# Interface mutations in a minibinder against a Menderavirus tail fiber protein

The starting design was an 84-residue helical minibinder that rested its first two helices against a Menderavirus tail fiber protein.

Target sequence: MPIIPVEGYGDMFRAVYDTDDNGVVDRVDKVLISEVENLQETLDSISSPGDKNIITRKAATNLSALKIVSEGINGVSPLNPQLAVDAMGLVGITLESGYPGQEIKIQAGGSLEDPFWNWSQGLIFAGPNGTLTQTPPTTGWEIVVGFSPKPTQINLQFDEPILLA

Starting binder sequence: NNMYRFPMRTFKLLREAEQSAEGALKAEIRRLRQEFARGTNLQQYLEILQEVAQVIEGNPQLAEIARQLRQEVRAYEEELAAQQ

Structure prediction before any mutation:
């Protein structure tokens, strides 16, 4: 019973054409340009730390910058990784502070920098109350936020939350 | 270099190994995955991956994951060699 083979581990490249599995296996439905020599460049640009995905959302509560937020009925609020609804509603990282009802910028992908950060090189996880941490959680939902390649930077790459038993 | 992409891809594979395992094996994979999550360089990552590969060796339920993990180990070894 080969429930689902692990896909995408043959190289740096991903293409999804769902279950056909003979040759091409990736979930990126618009990045395949028919040229083989361009494929690695396309994958790099999708994952490039220089391409920022910045969106605007209404704050549901008072928010500080550089907090992980999740979508709720009244806007975004600090993500609580103990709650499934928060883990599944992850939006991104705030770029500015805001009051309830105020629209604020949120970064959902790409390179995020702050001159006052001092991260070790390594993975970044969601901590309590919207915090960023390098301490992997032991309870609740394990949410990878991205990777810090140098002290003042996080390359955002949100992955599927996993419930820790 | 590709150092920054390896840990993200590899961590996902370790999650899959843990999810596919049961009992004491699952707990051991989880412990090693948590150590991987705290890693700060390629050598540390490689050592942990080698240990996971050994722990799951010969387990038929994890055979495909073991194959992919050996590919990851090779990729880390090649990257470390290239930095010399």
């Amino acid at each position: 019973m080969p429930i689902i083979p692990v896909e995408g581990y043959g190289d740096m490249f991903r293409a999804v054409y769902d279950t056909d599995d003979n040759g091409v296996v990736d979930r990126v439905d618009k990045v395949l340009i028919s040229e083989v020599e361009n494929l690695q460049e396309t994958l790099d640009s999708i994952s490039s730390p220089g391409d920022k995905n910045i969106i605007t959302r209404k704050a549901a509560t008072n928010l500080s910058a550089l907090k992980i937020v999740s979508e709720g009925i009244n806007g975004v609020s600090p993500l609580n990784p103990q709650l499934a609804v928060d883990a599944m509603g992850l939006v991104g990282i705030t770029l500015e502070s805001g009051y309830p009802g105020q629209e604020i910028k949120i970064q959902a992908g790409g390179s995020l920098e702050d001159p006052f950060w001092n991260w070790s090189q390594g993975l970044i996880f969601a901590g309590p109350n919207g915090t960023l941490t390098q301490t992997p959680p032991t309870t609740g939902w394990e949410i990878v936020v991205g990777f810090s390649p140098k002290p003042t930077q996080i390359n955002l790459q949100f992955d599927e939350p996993i419930l820790l038993a | 270099n590709n150092m920054y992409r390896f840990p993200m891809r590899t961590f996902k594979l370790l999650r899959e190994a843990e999810q596919s395992a049961e009992g004491a094996l699952k707990a051991e994979i989880r412990r090693l995955r948590q150590e991987f999550a705290r890693g700060t360089n390629l050598q540390q990552y490689l050592e942990i991956l080698q240990e996971v590969a050994q722990v799951i060796e010969g387990n038929p339920q994890l055979a495909e994951i073991a194959r992919q993990l050996r590919q990851e180990v090779r990729a880390y070894e090649e990257e470390l060699a290239a930095q010399q």

All structures and binding outcomes described here were computed by prediction, and none was measured.

On binder helix 1, Tyr4, Pro7, Met8 and Phe11 covered a largely hydrophobic strand surface that included target Leu123, Phe125 and Phe147, while Arg15 paired with target Glu142 and Asp159. On helix 2, Arg33 also paired with Glu142, and Gln34, Ala37 and Arg38 lay against target Pro136. Each round altered the best design so far, called the reference, and was compared with it.

## Helix 4 and the contact face of helix 1

Round 1 introduced p.Ile65Gln in helix 4, where the isoleucine had no stable contact with the target. The predicted outcome was a far looser binder than the reference. Gln65 made no stable contact either, but the pose shifted and binder Arg15 lost its salt bridge to target Asp159. The isoleucine may have supported the binder's own fold.

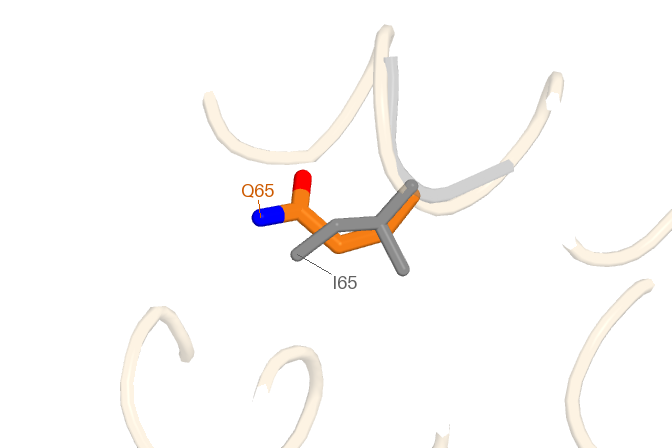
The p.Ile65Gln site, with the old binder overlaid on the new pose and no target residue near enough to draw; close-ups show old side chains in gray, new ones in orange and target residues in blue. Here and below, any dashes link polar atoms that lie close in one sampled model; the text goes by what most predictions agree on, which may be fewer bonds.

Round 2 tested p.Tyr4Glu, replacing a tyrosine that lay against target Phe147. Relative to the reference, the mutation gave a better predicted binder, and it was carried forward. Glu4 kept the Phe147 contact and added a hydrogen bond to target Asn155, while binder Gln34 gained one to the backbone of target Pro137. The carboxylate probably suited this edge of the site because it could accept a hydrogen bond from the asparagine amide.

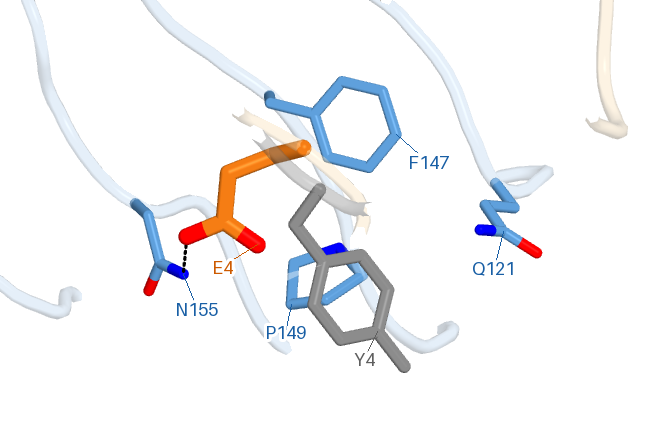
The p.Tyr4Glu site with target Gln121, Phe147, Pro149 and Asn155.

Round 3 combined p.Arg15Ile and p.Gln19Leu. Arg15 had formed a salt bridge with target Glu142, hydrogen-bonded to the backbones of Glu142 and Glu160, and rested on Ile162, which Gln19 only grazed. The binder bearing both mutations was predicted to underperform the reference by a wide margin. It could not be placed reliably on the target. Loss of the arginine's polar network was a plausible cause, although neither mutation was tested alone.

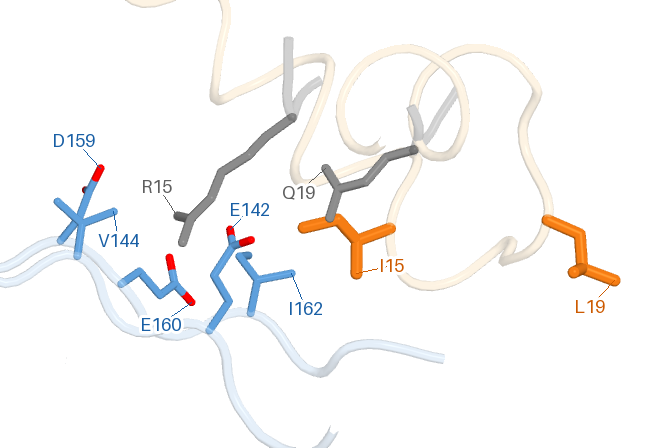
The p.Arg15Ile and p.Gln19Leu variant overlaid on the earlier pose, with target Glu142, Val144, Asp159, Glu160 and Ile162.

Round 4 made p.Phe11Val, where the ring had lain against target Leu123, Phe125, Glu142 and Val144. Following the mutation, the complex showed severely impaired predicted binding. Val11 only brushed Leu123 and Asp159. Binder Gln19 settled onto target Ile162, and Gln34 left Pro136. Valine was probably too short to fill the space the ring had occupied.

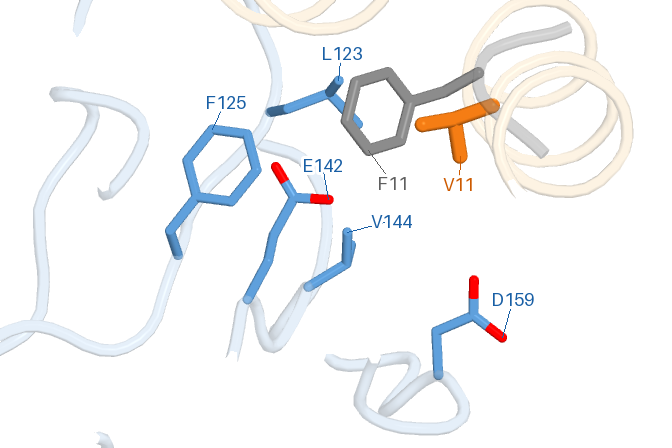
The p.Phe11Val site with target Leu123, Phe125, Glu142, Val144 and Asp159.

## The turn after helix 2 and the central patch

Round 5 placed p.Gly39Asn in the loop after helix 2, where the glycine had lightly touched target Gln121 and Gly122. The variant was predicted to bind much more loosely than the reference. Asn39 made the same faint contacts and binder Thr40 gained packing against Gln121, so the contacts did not explain the result. The turn may have needed a backbone shape that glycine adopts most easily.

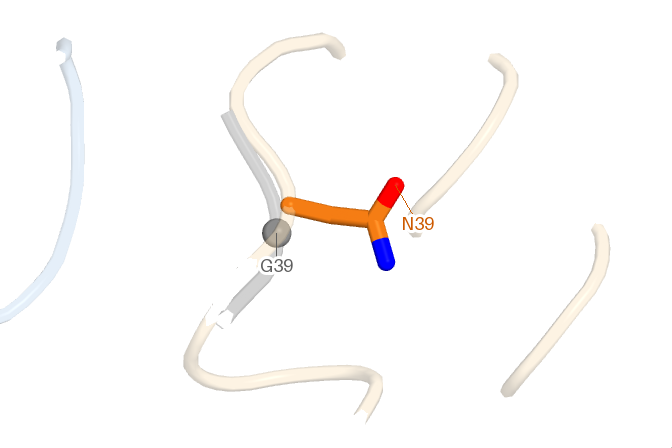
The p.Gly39Asn site, with no target residue near enough to draw.

Round 6 exchanged the ring lying on target Leu123, Phe125, Glu142 and Val144 through p.Phe11Met. Compared with the reference, this made a far poorer binder in the prediction. Met11 retained only Leu123 and Phe125. Binder Arg15 lost its hydrogen bond to the Glu142 backbone, and Gln34 its packing on Pro136. Hydrophobicity alone seemed insufficient, since the flexible chain covered less of the patch than a flat ring.

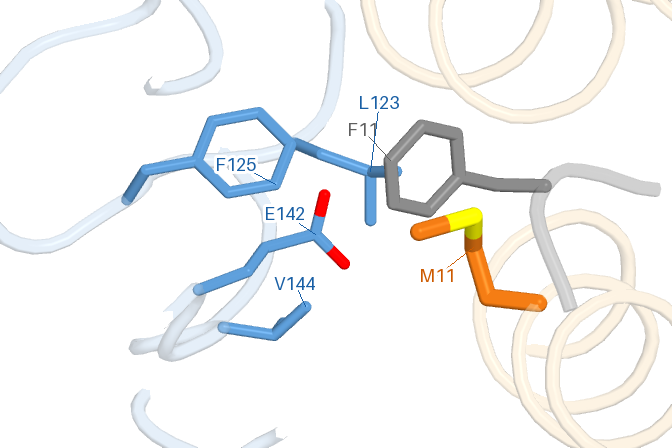
The p.Phe11Met site with target Leu123, Phe125, Glu142 and Val144.

Round 7 replaced the same ring, with the same contacts, by p.Phe11Arg. The binder bearing it fell far short of the reference in predicted binding. Arg11 formed salt bridges with target Glu142 and Asp159 and lay against Val144 and Ile162, but left Leu123 and Phe125. Binder Met8 lost target Gly146 and Phe147, and Arg15 lost its bond to the Glu142 backbone. The new charge pairs apparently could not repay the lost hydrophobic packing.

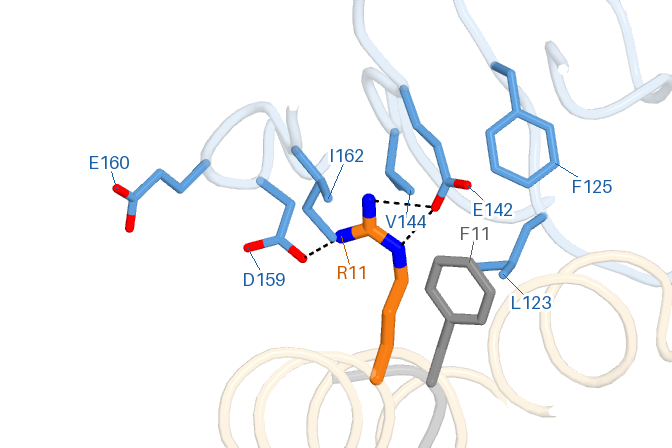
The p.Phe11Arg site with target Leu123, Phe125, Glu142, Val144, Asp159, Glu160 and Ile162.

Round 8 paired p.Ala37Ile with p.Gly39Asp. Ala37 had sat against target Phe125 and Pro136, and Gly39 had grazed Gln121 and Gly122. After these mutations, modelled binding was greatly impaired. No dependable pose emerged. Crowding at position 37 or strain in the turn could each have been responsible.

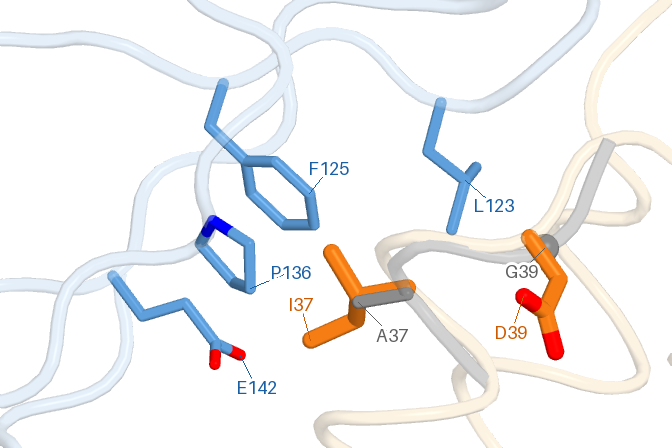
The p.Ala37Ile and p.Gly39Asp variant overlaid on the earlier pose, with target Leu123, Phe125, Pro136 and Glu142.

Round 9 joined p.Glu4Lys to p.Phe11Met. Glu4 had touched target Phe147 and hydrogen-bonded to Asn155, while Phe11 had covered the central patch around Leu123 and Phe125. The computed outcome was a binder likely much looser than the reference. Lys4 barely reached its partners, Met11 again held only Leu123 and Phe125, and binder Gln34 lost target Pro136 and Pro137. Because methionine alone had caused a large drop, the lysine's share was uncertain.

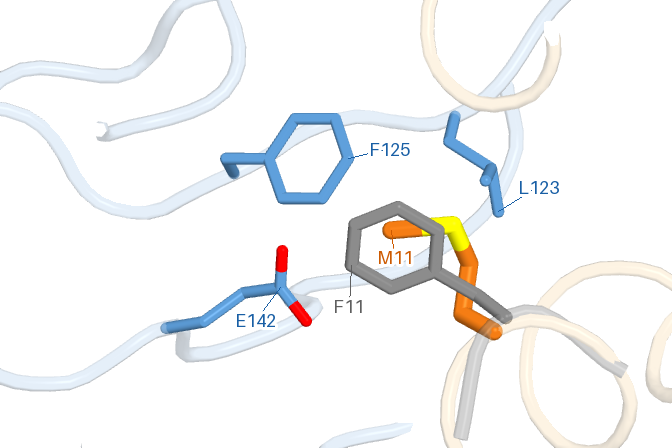
The p.Phe11Met site in the double mutant, with the old binder overlaid on the new pose and target Leu123, Phe125 and Glu142.

Round 10 applied p.Phe11Tyr to the ring contacting target Leu123, Phe125, Glu142 and Val144. Relative to the reference, the mutation made a better predicted binder, and it was kept alongside Glu4. Tyr11 preserved all of that packing and added a hydrogen bond to Glu142. Binder Phe36 gained contact with Leu123, although Gln34 lost Pro136 and Pro137. Tyrosine probably succeeded by keeping the aromatic ring that valine, methionine and arginine lacked while offering a hydroxyl to the neighboring acid.

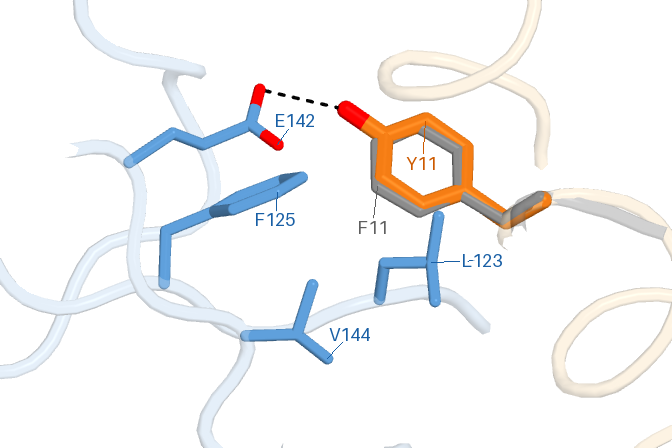
The p.Phe11Tyr site, with the old binder overlaid on the new pose and target Leu123, Phe125, Glu142 and Val144.

Round 11 tested p.Gly39Ala at the glycine skimming target Gln121 and Gly122. The binder bearing it was predicted to perform far below the reference. Ala39 skimmed the same residues. Binder Met8 gained target Val144 and Lys12 formed a salt bridge with Asp159, while Phe36 lost Leu123. That even a methyl group was costly, as asparagine had been, suggested a backbone or space requirement in the turn.

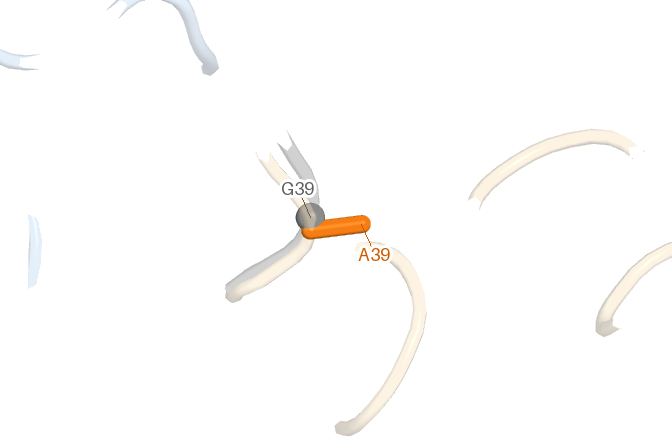
The p.Gly39Ala site, with no target residue near enough to draw.

## The periphery and the flanking helices

Round 12 reversed a charge on helix 2 with p.Arg30Asp, where the arginine had only grazed target Ala165. Following the mutation, predicted binding was essentially unchanged, and the reference was retained. Asp30 had no stable target contact, suggesting that the position contributed little.

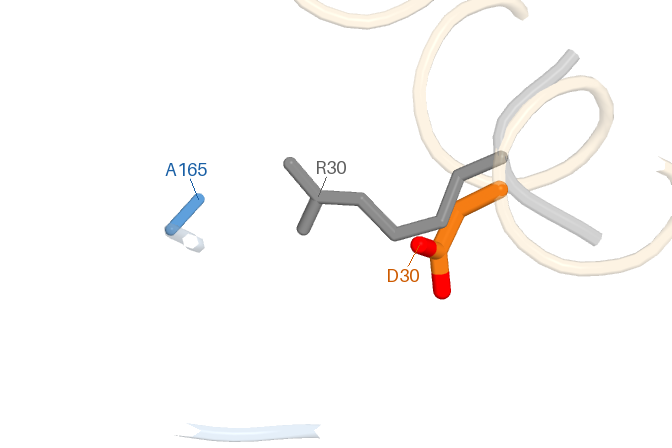
The p.Arg30Asp site with target Ala165.

Round 13 made p.Gln61Lys at a loop residue with no persistent target contact. The variant was predicted to be on par with the reference, which remained in place. Lys61 also stayed clear of the target, which probably explained why the added charge was tolerated.

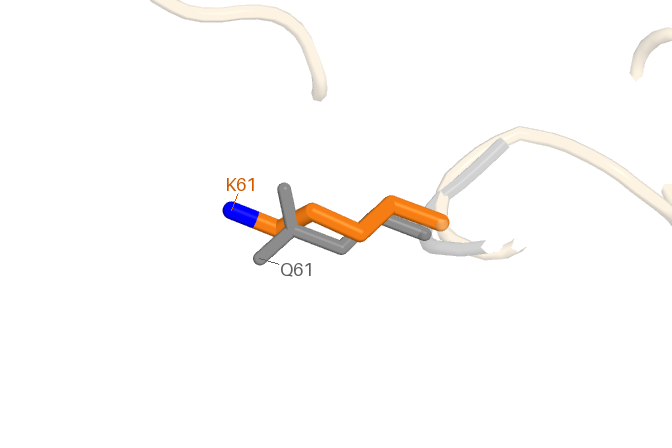
The p.Gln61Lys site, with no target residue near enough to draw.

Round 14 combined p.Pro7Val in helix 1 with p.Tyr45Trp in helix 3. Pro7 had lain against target Phe147, and Tyr45 had made only glancing contact with Gln121, Gly122 and Phe147. Against the reference, the pair produced a better predicted binder, and both mutations were adopted. Val7 reached Leu123 as well as Phe147, and Trp45 packed against the residues the tyrosine had skimmed. Binder Met8 gained target Val144, while Lys12 lost packing on Asp159. Fuller coverage around Phe147 was the likely benefit, but neither mutation could be credited separately.

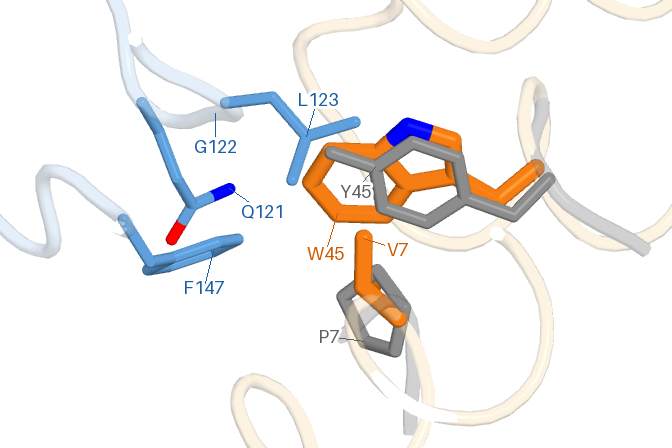
The p.Pro7Val and p.Tyr45Trp sites with target Gln121, Gly122, Leu123 and Phe147.

Round 15 introduced p.Asn1Gly and p.Arg38Asn. Asn1 had brushed target Pro149, and Arg38 had rested on Pro136. The binder bearing the pair performed like the reference in the prediction and was not adopted. Gly1 made no stable contact, whereas Asn38 still lay against Pro136, so that contact did not appear to need a long, charged side chain.

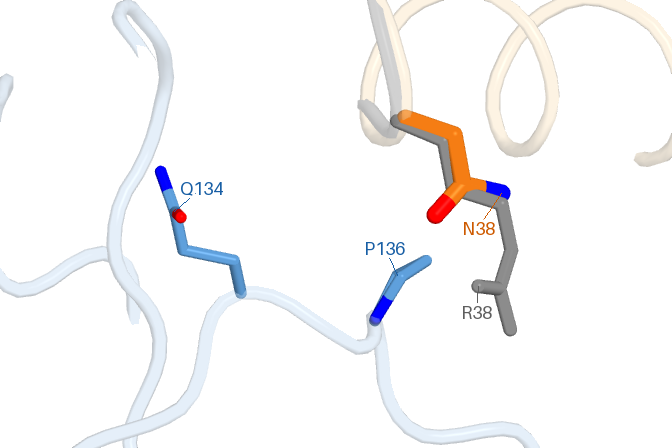
The p.Arg38Asn site, with the old binder overlaid on the new pose and target Gln134 and Pro136.

Round 16 tested p.Ala37Val at the alanine set against target Phe125 and Pro136. With this mutation, the complex showed sharply impaired predicted binding. Val37 kept both contacts, but binder Met8 lost target Gly146, Gln19 lost Ile162, and Arg15 lost its bond to the Glu142 backbone. The branched side chain may have wedged the binder out of position, consistent with the earlier variant containing isoleucine here.

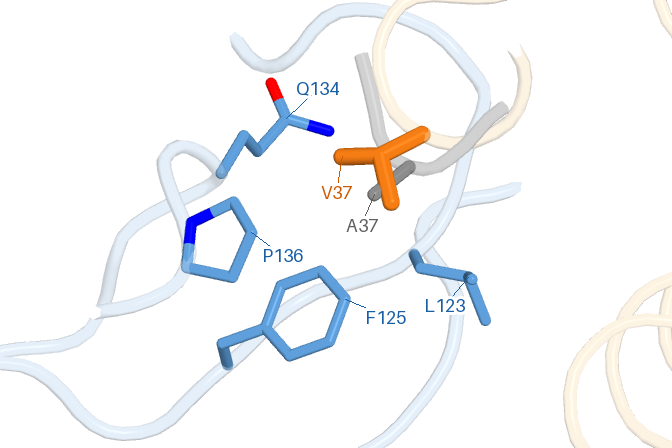
The p.Ala37Val site with target Leu123, Phe125, Gln134 and Pro136.

Round 17 paired p.Phe36Ile with p.Asn41Ser. Phe36 had packed against target Leu123, and Asn41 had lightly touched Gln121. The predicted outcome was a looser binder than the reference, which was retained. Neither new residue made a stable target contact. Binder Thr40 and Trp45 lost their hold on Gln121, and target Val144 exchanged contact with binder Met8 for Arg15. The pair probably loosened this flank, though their separate effects were unresolved.

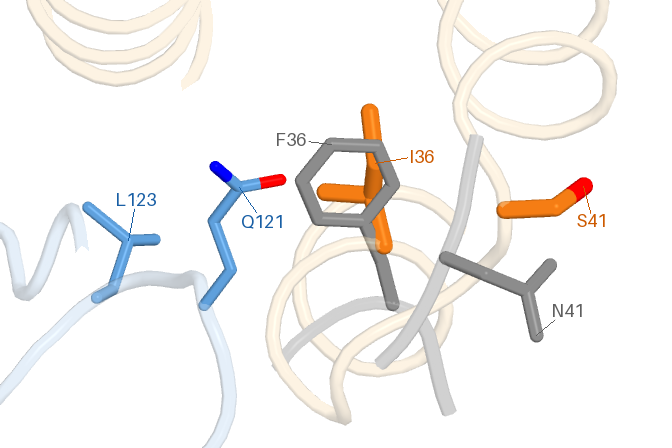
The p.Phe36Ile and p.Asn41Ser sites with target Gln121 and Leu123.

## The resulting interface

The best design came from round 14 and carried p.Tyr4Glu, p.Pro7Val, p.Phe11Tyr and p.Tyr45Trp. It was predicted to bind far better than the starting design, with a confidently modelled interface.

Final binder sequence: NNMERFVMRTYKLLREAEQSAEGALKAEIRRLRQEFARGTNLQQWLEILQEVAQVIEGNPQLAEIARQLRQEVRAYEEELAAQQ

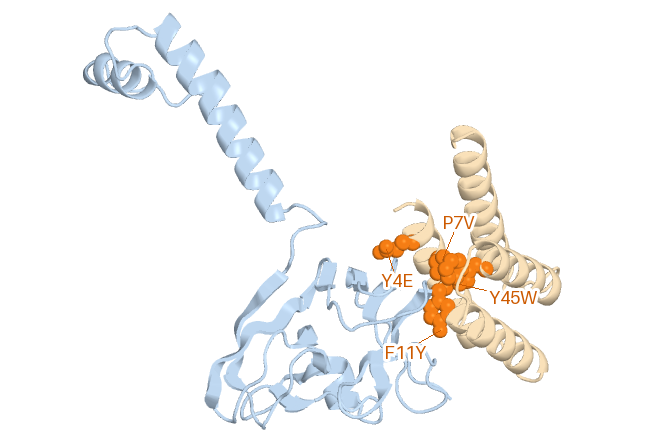
The whole final complex, with the target in pale blue, the binder in pale orange and side chains that differ from the start as orange spheres.

The predictions favored an aromatic ring at binder position 11, preferably tyrosine, to cover target Leu123, Phe125 and Val144 and hydrogen-bond to Glu142. Binder Val7, Met8, Phe36 and Trp45 extended the hydrophobic cover across the strands, with Val7 and Trp45 supported only as a pair. At the polar edges, the favored design used Glu4 to reach target Asn155, Arg15 to engage Glu142, Asp159 and the Glu160 backbone, and Arg33 to pair with Glu142.

The predictions also favored a small alanine at binder position 37, glycine at 39 and isoleucine over glutamine at 65, while positions 1, 30, 38 and 61 tolerated the changes tried. They argued against nonaromatic residues at 11, branched bulk at 37, any side chain tried at 39, and hydrophobic replacement of Arg15 and Gln19 together.